The target is dihydrofolate reductase from Ignavibacteriota.

Target sequence: MQKIIVAAVAQNGVIGNKGVMPWHSSEDFKYFKSLTLGNPVIMGRKTLESLGRPLKGRLNVVISRHMKSESPEVKVFSSLPEAYDYCENEAKAEKVFVIGGGQLYNEAIETADEMSISRMKFIAEGDVFFPPFDPSEWESEVKAEYDDFQVIWYKRK

Starting minibinder sequence: DDDELLMIKVMNRMLIIVEDESDDDEDEEVKKALEFFEEALKEWLKNKSKNNIEDLKEFAKEKADESDEKAIKYVDEFIEVLKEVLKKAQ

In silico complex, binder last:
């Protein structure tokens, strides 16, 4: 099973401010939807709260020790390894997407096979940052160019 | 800025609602609807009567004409999102 990080990151590394992504982009969300549709998406509880609803057409997997699942669309696990095991062995997923937030990215980057980074062309004020990583450990390619961001695809060497 | 953060929160949720429920061939209609809600919210925030959400709802329903069919469909959800975001801001 391929483990893929998906993130939108400002030029200064910001990914969040006060529990929300501090910008909005229809083009980035369309890219995100086209990339993740039909596959499991793994997120922290605060990210689900920020979205306001489960993402349609995707198995929503939430990492939380205290949240209870009340919906067939949402599966809850206490850890990322348990979520990966479920996605691979029960859901039979060929790929899974980790979509945030910052604490989950910090853990997921250690074992991720690939990353899709929407690198925004602006600086944002925020209190959550994408984890630092060594670019020499990754092959990279600019996959798409938009007015306000580039999509950079990373593959672990 | 509290008003800017409110705008971002509401628009991020509206983006998810409208984009997730739309087909790929509706790109222009989706874009127009999101621009409509952004402008409506911006005008409401400039108004000193910000607490009158029902006036915003009525205004949005009257201003969404036949060419804004996608916006008309989501006016009620727009108002509920705004109420939720305002409630959590307290």
């Amino acid at each position: 099973m391929q483990k893929i990080i998906v993130a939108a990151v400002a030029q200064n590394g910001v990914i969040g401010n006060k529990g929300v992504m501090p910008w909005h982009s229809s083009e980035d969300f369309k890219y995100f939807k086209s990339l993740t549709l039909g596959n499991p998406v793994i997120m922290g509880r605060k990210t689900l709260e920020s979205l306001g609803r489960p993402l349609k057409g995707r198995l929503n997997v939430v990492i939380s020790r205290h949240m209870k699942s009340e919906s067939p669309e949402v599966k809850v696990f206490s850890s990322l390894p348990e979520a990966y095991d479920y996605c691979e062995n029960e859901a039979k997923a060929e790929k899974v997407f980790v979509i945030g937030g910052g604490q989950l990215y910090n853990e997921a980057i250690e074992t991720a096979d690939e990353m899709s980074i929407s690198r925004m062309k602006f600086i944002a004020e925020g209190d959550v940052f994408f984890p630092p990583f060594d670019p020499s450990e990754w092959e990279s390619e600019v996959k798409a160019e938009y007015d306000d961001f580039q999509v950079i695809w990373y593959k672990r060497k | 800025d509290d008003d800017e953060l409110l705008m971002i929160k509401v628009m991020n949720r509206m983006l998810i609602i409208v984009e997730d429920e739309s087909d790929d061939d509706e790109d222009e209609e989706v874009k127009k609807a999101l621009e409509f809600f952004e402008e409506a919210l911006k005008e409401w925030l400039k108004n000193k009567s910000k607490n009158n959400i029902e006036d915003l709802k009525e205004f949005a329903k009257e201003k969404a004409d036949e060419s804004d069919e996608k916006a008309i469909k989501y006016v009620d959800e727009f108002i509920e999102v705004l109420k939720e975001v305002l409630k959590k801001a307290q």

Nothing here has been measured: every structure and every effect on binding is a prediction.

## Mutant 1: K9E

Against the target, K9E makes for a better predicted binder. Position 9, on the binder's first helix, rests against target Val20 as either lysine or glutamate, so the contacts don't explain the gain. A negative charge may simply be more comfortable near the target's Lys18. This mutant becomes the template, the best design so far and the basis for the next mutation.

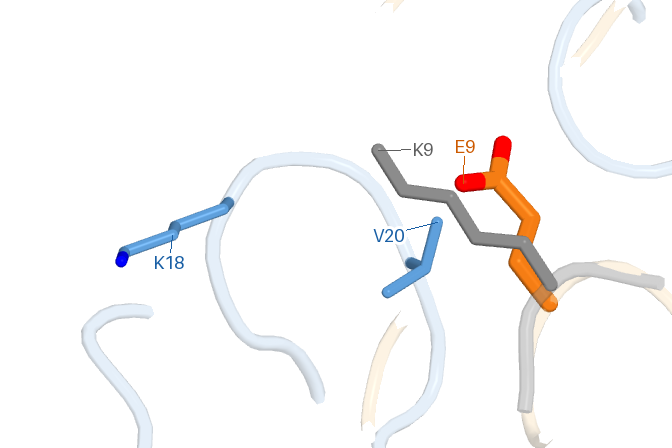
K9E beside target Lys18 and Val20, with the old side chain in gray, the new one in orange and target residues in blue. The close-ups each come from a single predicted structure, whose polar contacts are dashed; the text follows the consensus of the predictions, so the two can differ.

## Mutant 2: I16V

Predicted affinity following I16V turns out higher. Farther along the first helix, Ile16 sits against target Phe29, Leu51 and Arg53, and valine reaches the same residues with one carbon less. My inference is that the shorter branched side chain fits this largely hydrophobic patch more easily. The template now carries K9E+I16V.

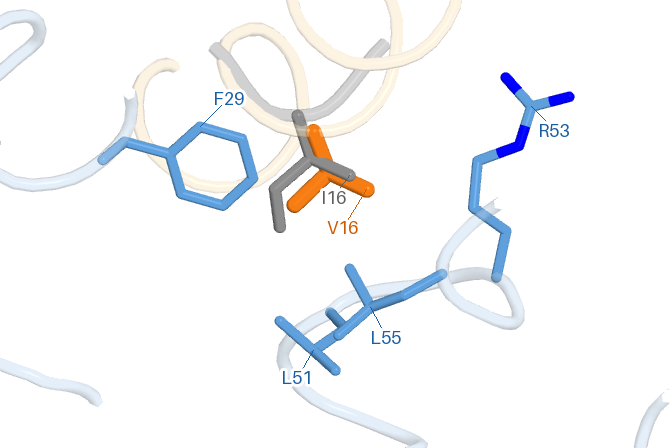
I16V among target Phe29, Leu51, Arg53 and Leu55.

## Mutant 3: E21D

With E21D in place, the binder is expected to hold the target about as well. Glu21, late in the first helix, forms salt bridges with target Arg53 and Lys56 and also leans on that lysine. The shorter aspartate keeps only the bridge to Lys56, which suggests that reaching the arginine from here adds little. The template keeps Glu21.

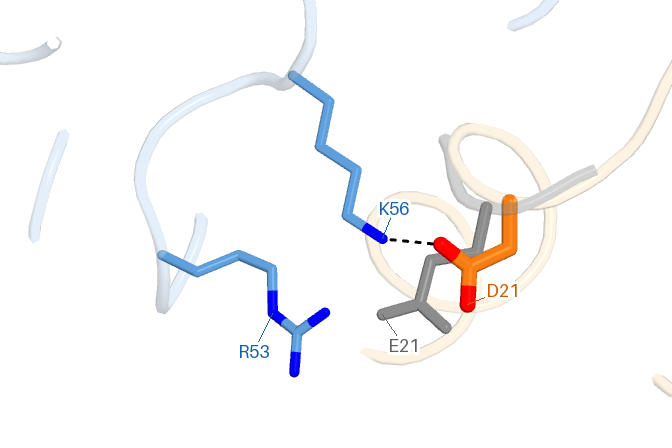
E21D with target Arg53 and Lys56.

## Mutant 4: V16W

V16W is modelled as strongly unfavorable. Tryptophan keeps the valine's contacts with target Phe29 and Leu51, leaves Arg53, and reaches Phe32 and Leu55. Elsewhere, binder Asp20 gains a backbone hydrogen bond to target Lys33, but binder Arg13, Asp27 and Glu38 lose contacts with target Gly52, Lys30 and His24, respectively. The bulky ring probably fits only by disturbing how the binder sits. Val16 stays.

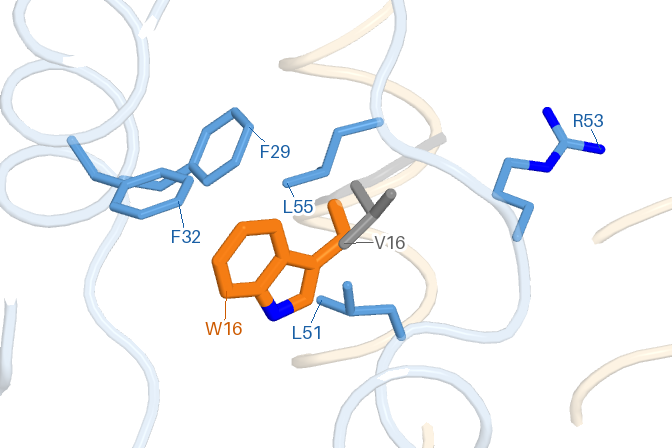
V16W among target Phe29, Phe32, Leu51, Arg53 and Leu55.

## Mutant 5: D27N

D27N makes for an essentially unchanged binder in the prediction. Asp27, in the loop after the binder's first helix, lies against target Lys30 and forms a salt bridge with it. Neutral asparagine keeps the contact without the bridge, and binder Asp20 picks up a backbone hydrogen bond to target Lys33. The charge pair looks dispensable, but the template is left as it is.

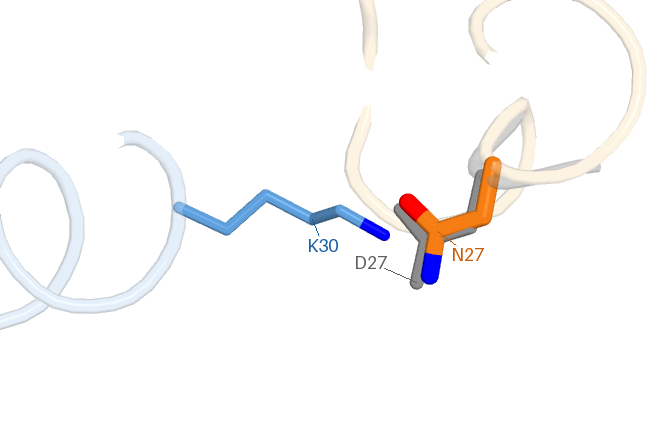
D27N next to target Lys30.

## Mutant 6: E38H

Computed affinity after E38H comes out lower. Glu38 reaches from the binder's second helix to hydrogen-bond with target His24, whereas histidine makes no steady contact with the target. Binder Asp20 again gains the backbone bond to target Lys33, yet the net effect is a loss, most likely because His24 is left without its carboxylate partner. Glu38 is retained.

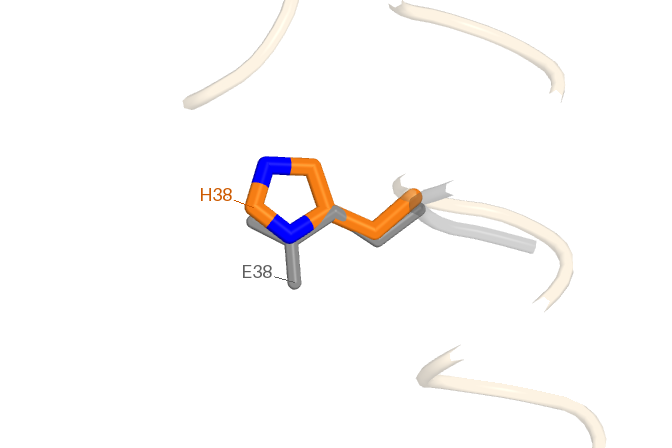
E38H, with the old binder laid onto the new pose and no target residue near enough to draw.

## Mutant 7: R13Q

With R13Q, the binder is predicted to bind much as before. In the template, Arg13 on the first helix lies against target Gly52; glutamine keeps that contact and adds Leu51. Binder Val16 also reaches target Leu55, while binder Glu21 lets go of target Lys56 and binder Ser22 loses its backbone bond to target Lys33. These shifts may cancel, and a positive charge does not seem essential here. Arg13 stays.

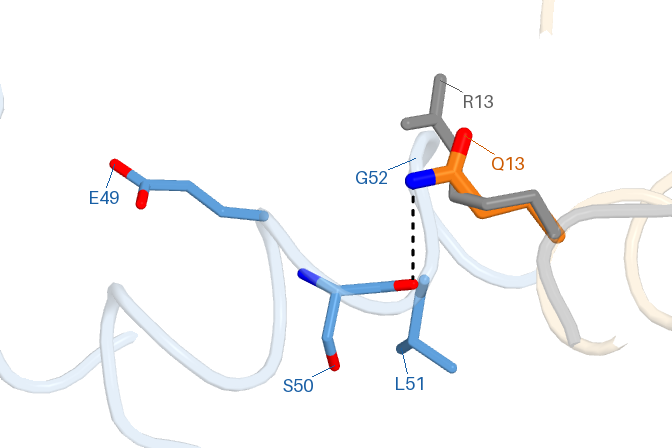
R13Q beside target Glu49, Ser50, Leu51 and Gly52.

## Mutant 8: E19D

E19D has no appreciable modelled effect. Glu19, on the first helix, touches target Phe29 and hydrogen-bonds to Lys33 through its backbone. Aspartate keeps both interactions, settles against Lys33 and adds salt bridges to Lys33 and Arg58. Next door, binder Asp20 gives up its bonds to target Arg58 and the Lys56 backbone for a bridge to Arg53, and binder Glu21 no longer leans on target Lys56. This looks like a reshuffling of charge partners, and the template is unchanged.

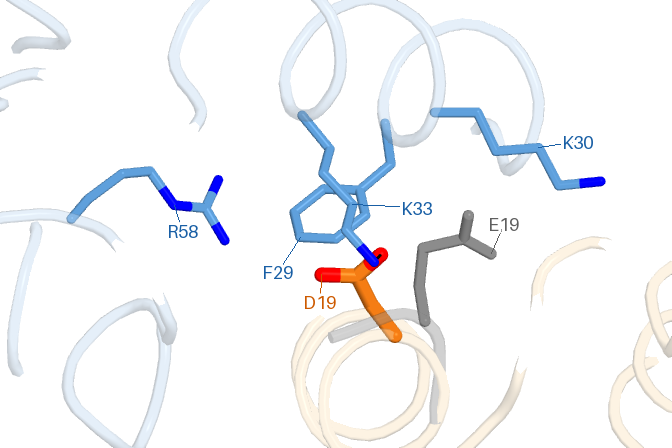
E19D with target Phe29, Lys30, Lys33 and Arg58.

## Mutant 9: E77D

Against the target, E77D yields about the same predicted binder. Glu77, on the binder's fourth helix, forms a salt bridge with target Arg53, while the shorter aspartate has no lasting target contact. As with E21D, a bridge to this arginine appears to be worth little on its own. Glu77 remains.

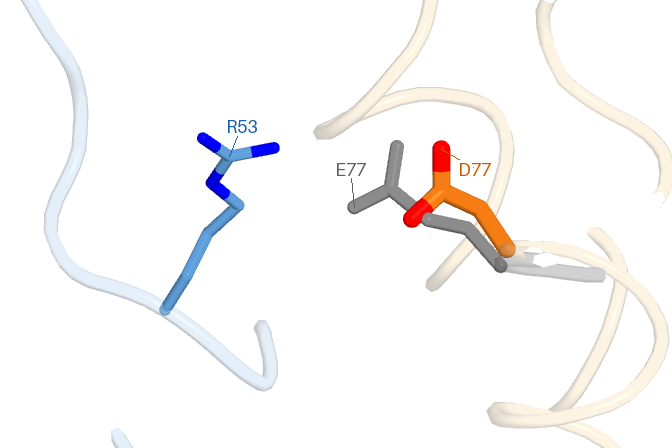
E77D and target Arg53.

## Mutant 10: I8W

Expected affinity following I8W is roughly unchanged. Ile8, early in the first helix, lies over target Pro22 and Trp23, and tryptophan extends this to His24. Binder Asp24 gains a backbone bond to target Lys30, but binder Asn12 and Glu21 stop resting against target His24 and Lys56, respectively. There seems to be room for a ring here, though its contact with His24 may just replace that of Asn12. The template keeps Ile8.

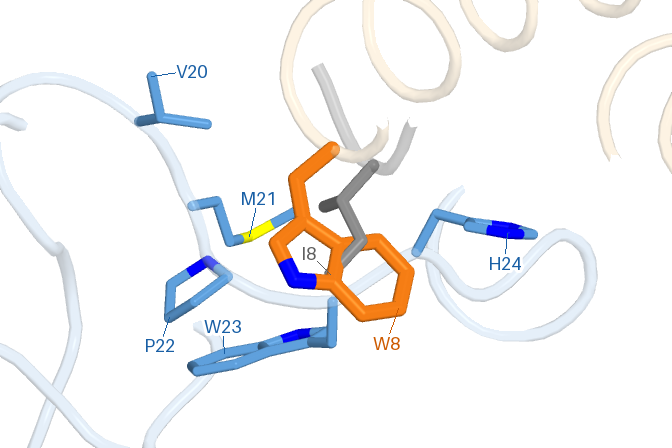
I8W along target Val20, Met21, Pro22, Trp23 and His24.

## Mutant 11: V16A

With V16A in place, the binder is predicted to bind far worse. Where valine spans target Phe29, Leu51 and Arg53, alanine touches only Phe29. Its lone methyl presumably leaves the patch underfilled. Taken with isoleucine and tryptophan, this points to a narrow size preference centered on valine, which stays.

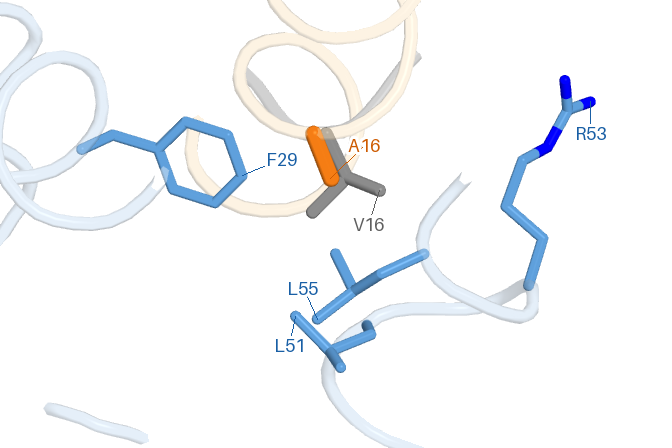
V16A among target Phe29, Leu51, Arg53 and Leu55.

## Mutant 12: V16S

V16S is computed to be unfavorable. Serine still touches target Phe29, but replaces the valine's packing against Leu51 and Arg53 with a hydrogen bond to the Leu51 backbone. Target Arg53 also swaps its salt bridge from binder Glu21 to binder Glu84. The new hydrogen bond may be why serine fares less badly than alanine, though it apparently cannot replace the hydrophobic contact. Val16 is kept.

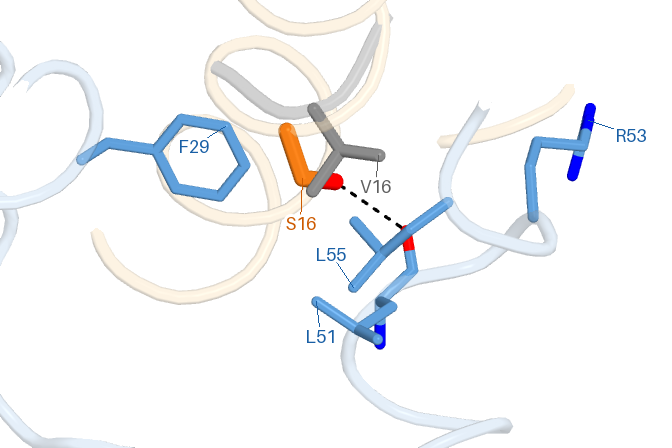
V16S among target Phe29, Leu51, Arg53 and Leu55.

## Mutant 13: D27S

D27S makes for a binder of about equal predicted strength. Serine stays against target Lys30 and offers it a hydrogen bond in place of the aspartate's salt bridge. Since asparagine was tolerated too, this loop position seems content with a small polar residue, charged or not. Asp27 remains in the template.

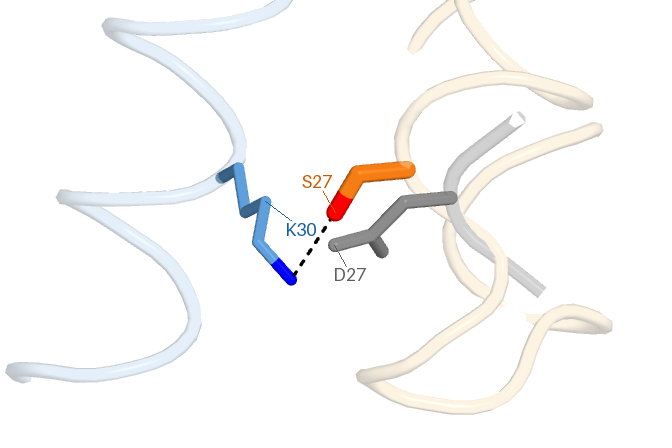
D27S next to target Lys30.

## Mutant 14: I17D

Modelled affinity following I17D turns out lower. Ile17, on the first helix, lies against target Arg53, and aspartate exchanges that packing for a salt bridge. Another bridge appears between binder Lys31 and target Glu27, and the mutant still falls behind. I suspect nonpolar contact with the arginine is worth more than an added charge pair, and aspartate is also a poor helix former. Ile17 stays.

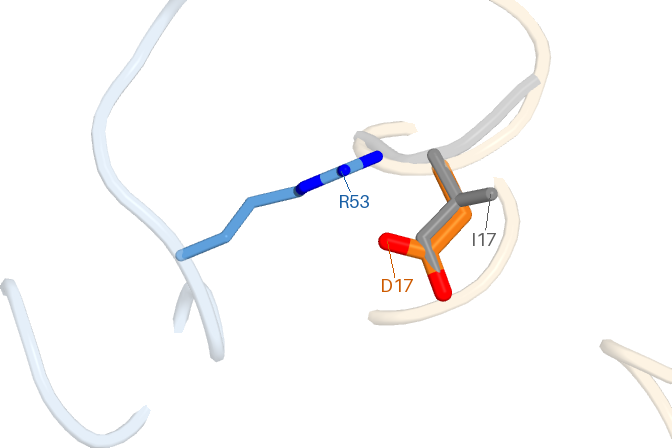
I17D against target Arg53.

## Mutant 15: E38I

With E38I, the binder is expected to bind more weakly. Isoleucine cannot make the glutamate's hydrogen bond to target His24 and finds no stable contact of its own. Binder Asn12 gains a hydrogen bond to His24 but loses the one to the target's Met21 backbone. Binder Ser22 loses its bond to target Lys33, and binder Asp27 its packing against target Lys30. Both replacements at position 38 break the link to His24 and both do worse, which argues that the link matters. Glu38 is retained.

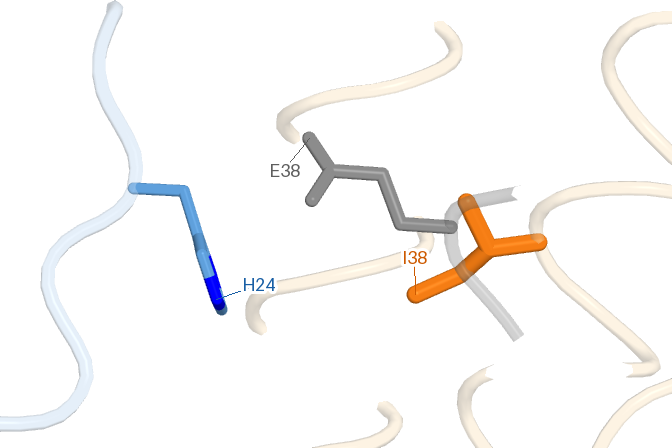
E38I near target His24.

## Mutant 16: E19F

E19F is predicted to be favorable. Phenylalanine keeps the glutamate's contact with target Phe29 and its backbone bond to Lys33, and spreads onto Ser26 and Lys30. Binder Arg13 now hydrogen-bonds to the backbone of target Glu49, and binder Asp20 touches target Leu55. Binder Glu21 trades its side-chain contacts with target Lys56 for a backbone bond, while binder Ser22 loses its bond to target Lys33. Aspartate's extra salt bridges here brought no net gain, so the likely advantage is the ring's broader coverage of this target helix. The template becomes K9E+I16V+E19F.

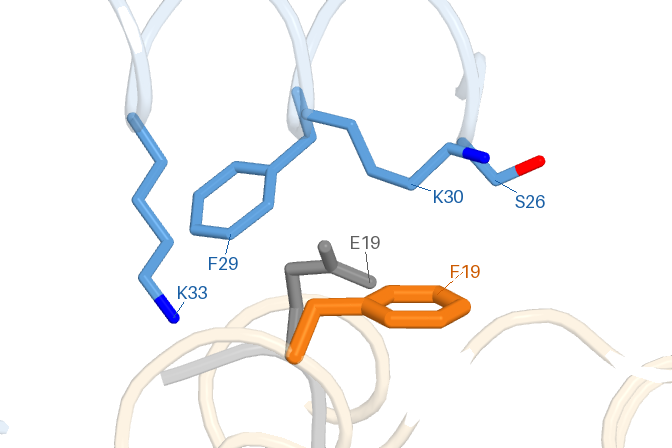
E19F against target Ser26, Phe29, Lys30 and Lys33.

## Mutant 17: I8Y

Against the target, I8Y leaves predicted binding about the same. Like tryptophan, tyrosine keeps the isoleucine's contacts with target Pro22 and Trp23 and adds His24, this time as binder Leu5 loses touch with target Pro22. Again a larger ring seems to redistribute contact without improving the fit, and Ile8 stays.

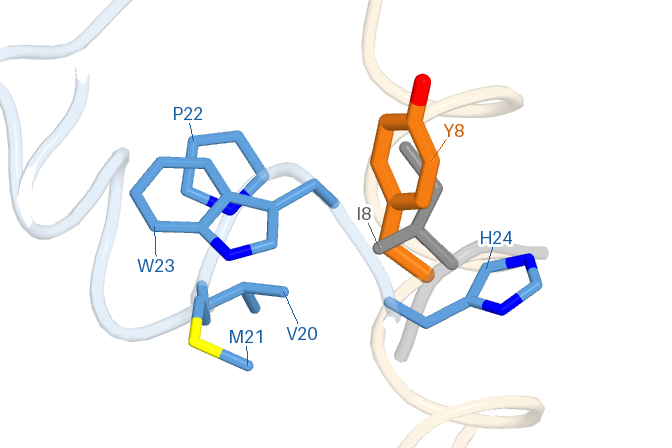
I8Y along target Val20, Met21, Pro22, Trp23 and His24.

## What the target wants

The best design overall is K9E+I16V+E19F. It is predicted to bind far better than the starting design, and its interface is modelled with confidence.

Final sequence: DDDELLMIEVMNRMLVIVFDESDDDEDEEVKKALEFFEEALKEWLKNKSKNNIEDLKEFAKEKADESDEKAIKYVDEFIEVLKEVLKKAQ

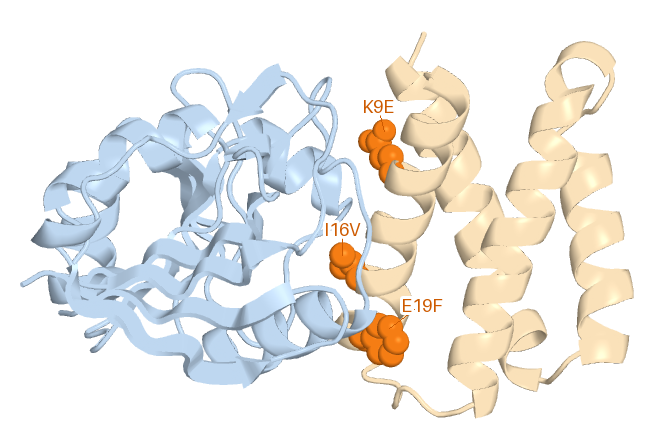
The final complex, with the target in pale blue, the binder in pale orange and the side chains that differ from the start as orange spheres.

The binder's first helix carries most of the interface, and the predictions favor well-fitted nonpolar side chains along it. Position 16 is the most demanding: valine suits target Phe29, Leu51 and Arg53 best, isoleucine less well, and tryptophan, alanine and serine are to be avoided. Position 19 does better with phenylalanine across target Ser26, Phe29 and Lys30 than with an acid, and position 17 prefers isoleucine to aspartate against target Arg53.

Among polar residues, the predictions favor keeping Glu38 bonded to target His24, and glutamate over lysine at position 9. Binder Asn12 bonds to the backbone of target Met21 and Trp23, Leu15 lies against target Phe29, and Asp20 pairs with target Arg58, but these were never mutated, so their importance is untested.

Binder positions 8, 13, 21, 27 and 77 tolerate the substitutions tried, with no predicted gain. Individual salt bridges to target Lys30 and Arg53 appear expendable, so the predictions advise against giving up nonpolar packing to add one.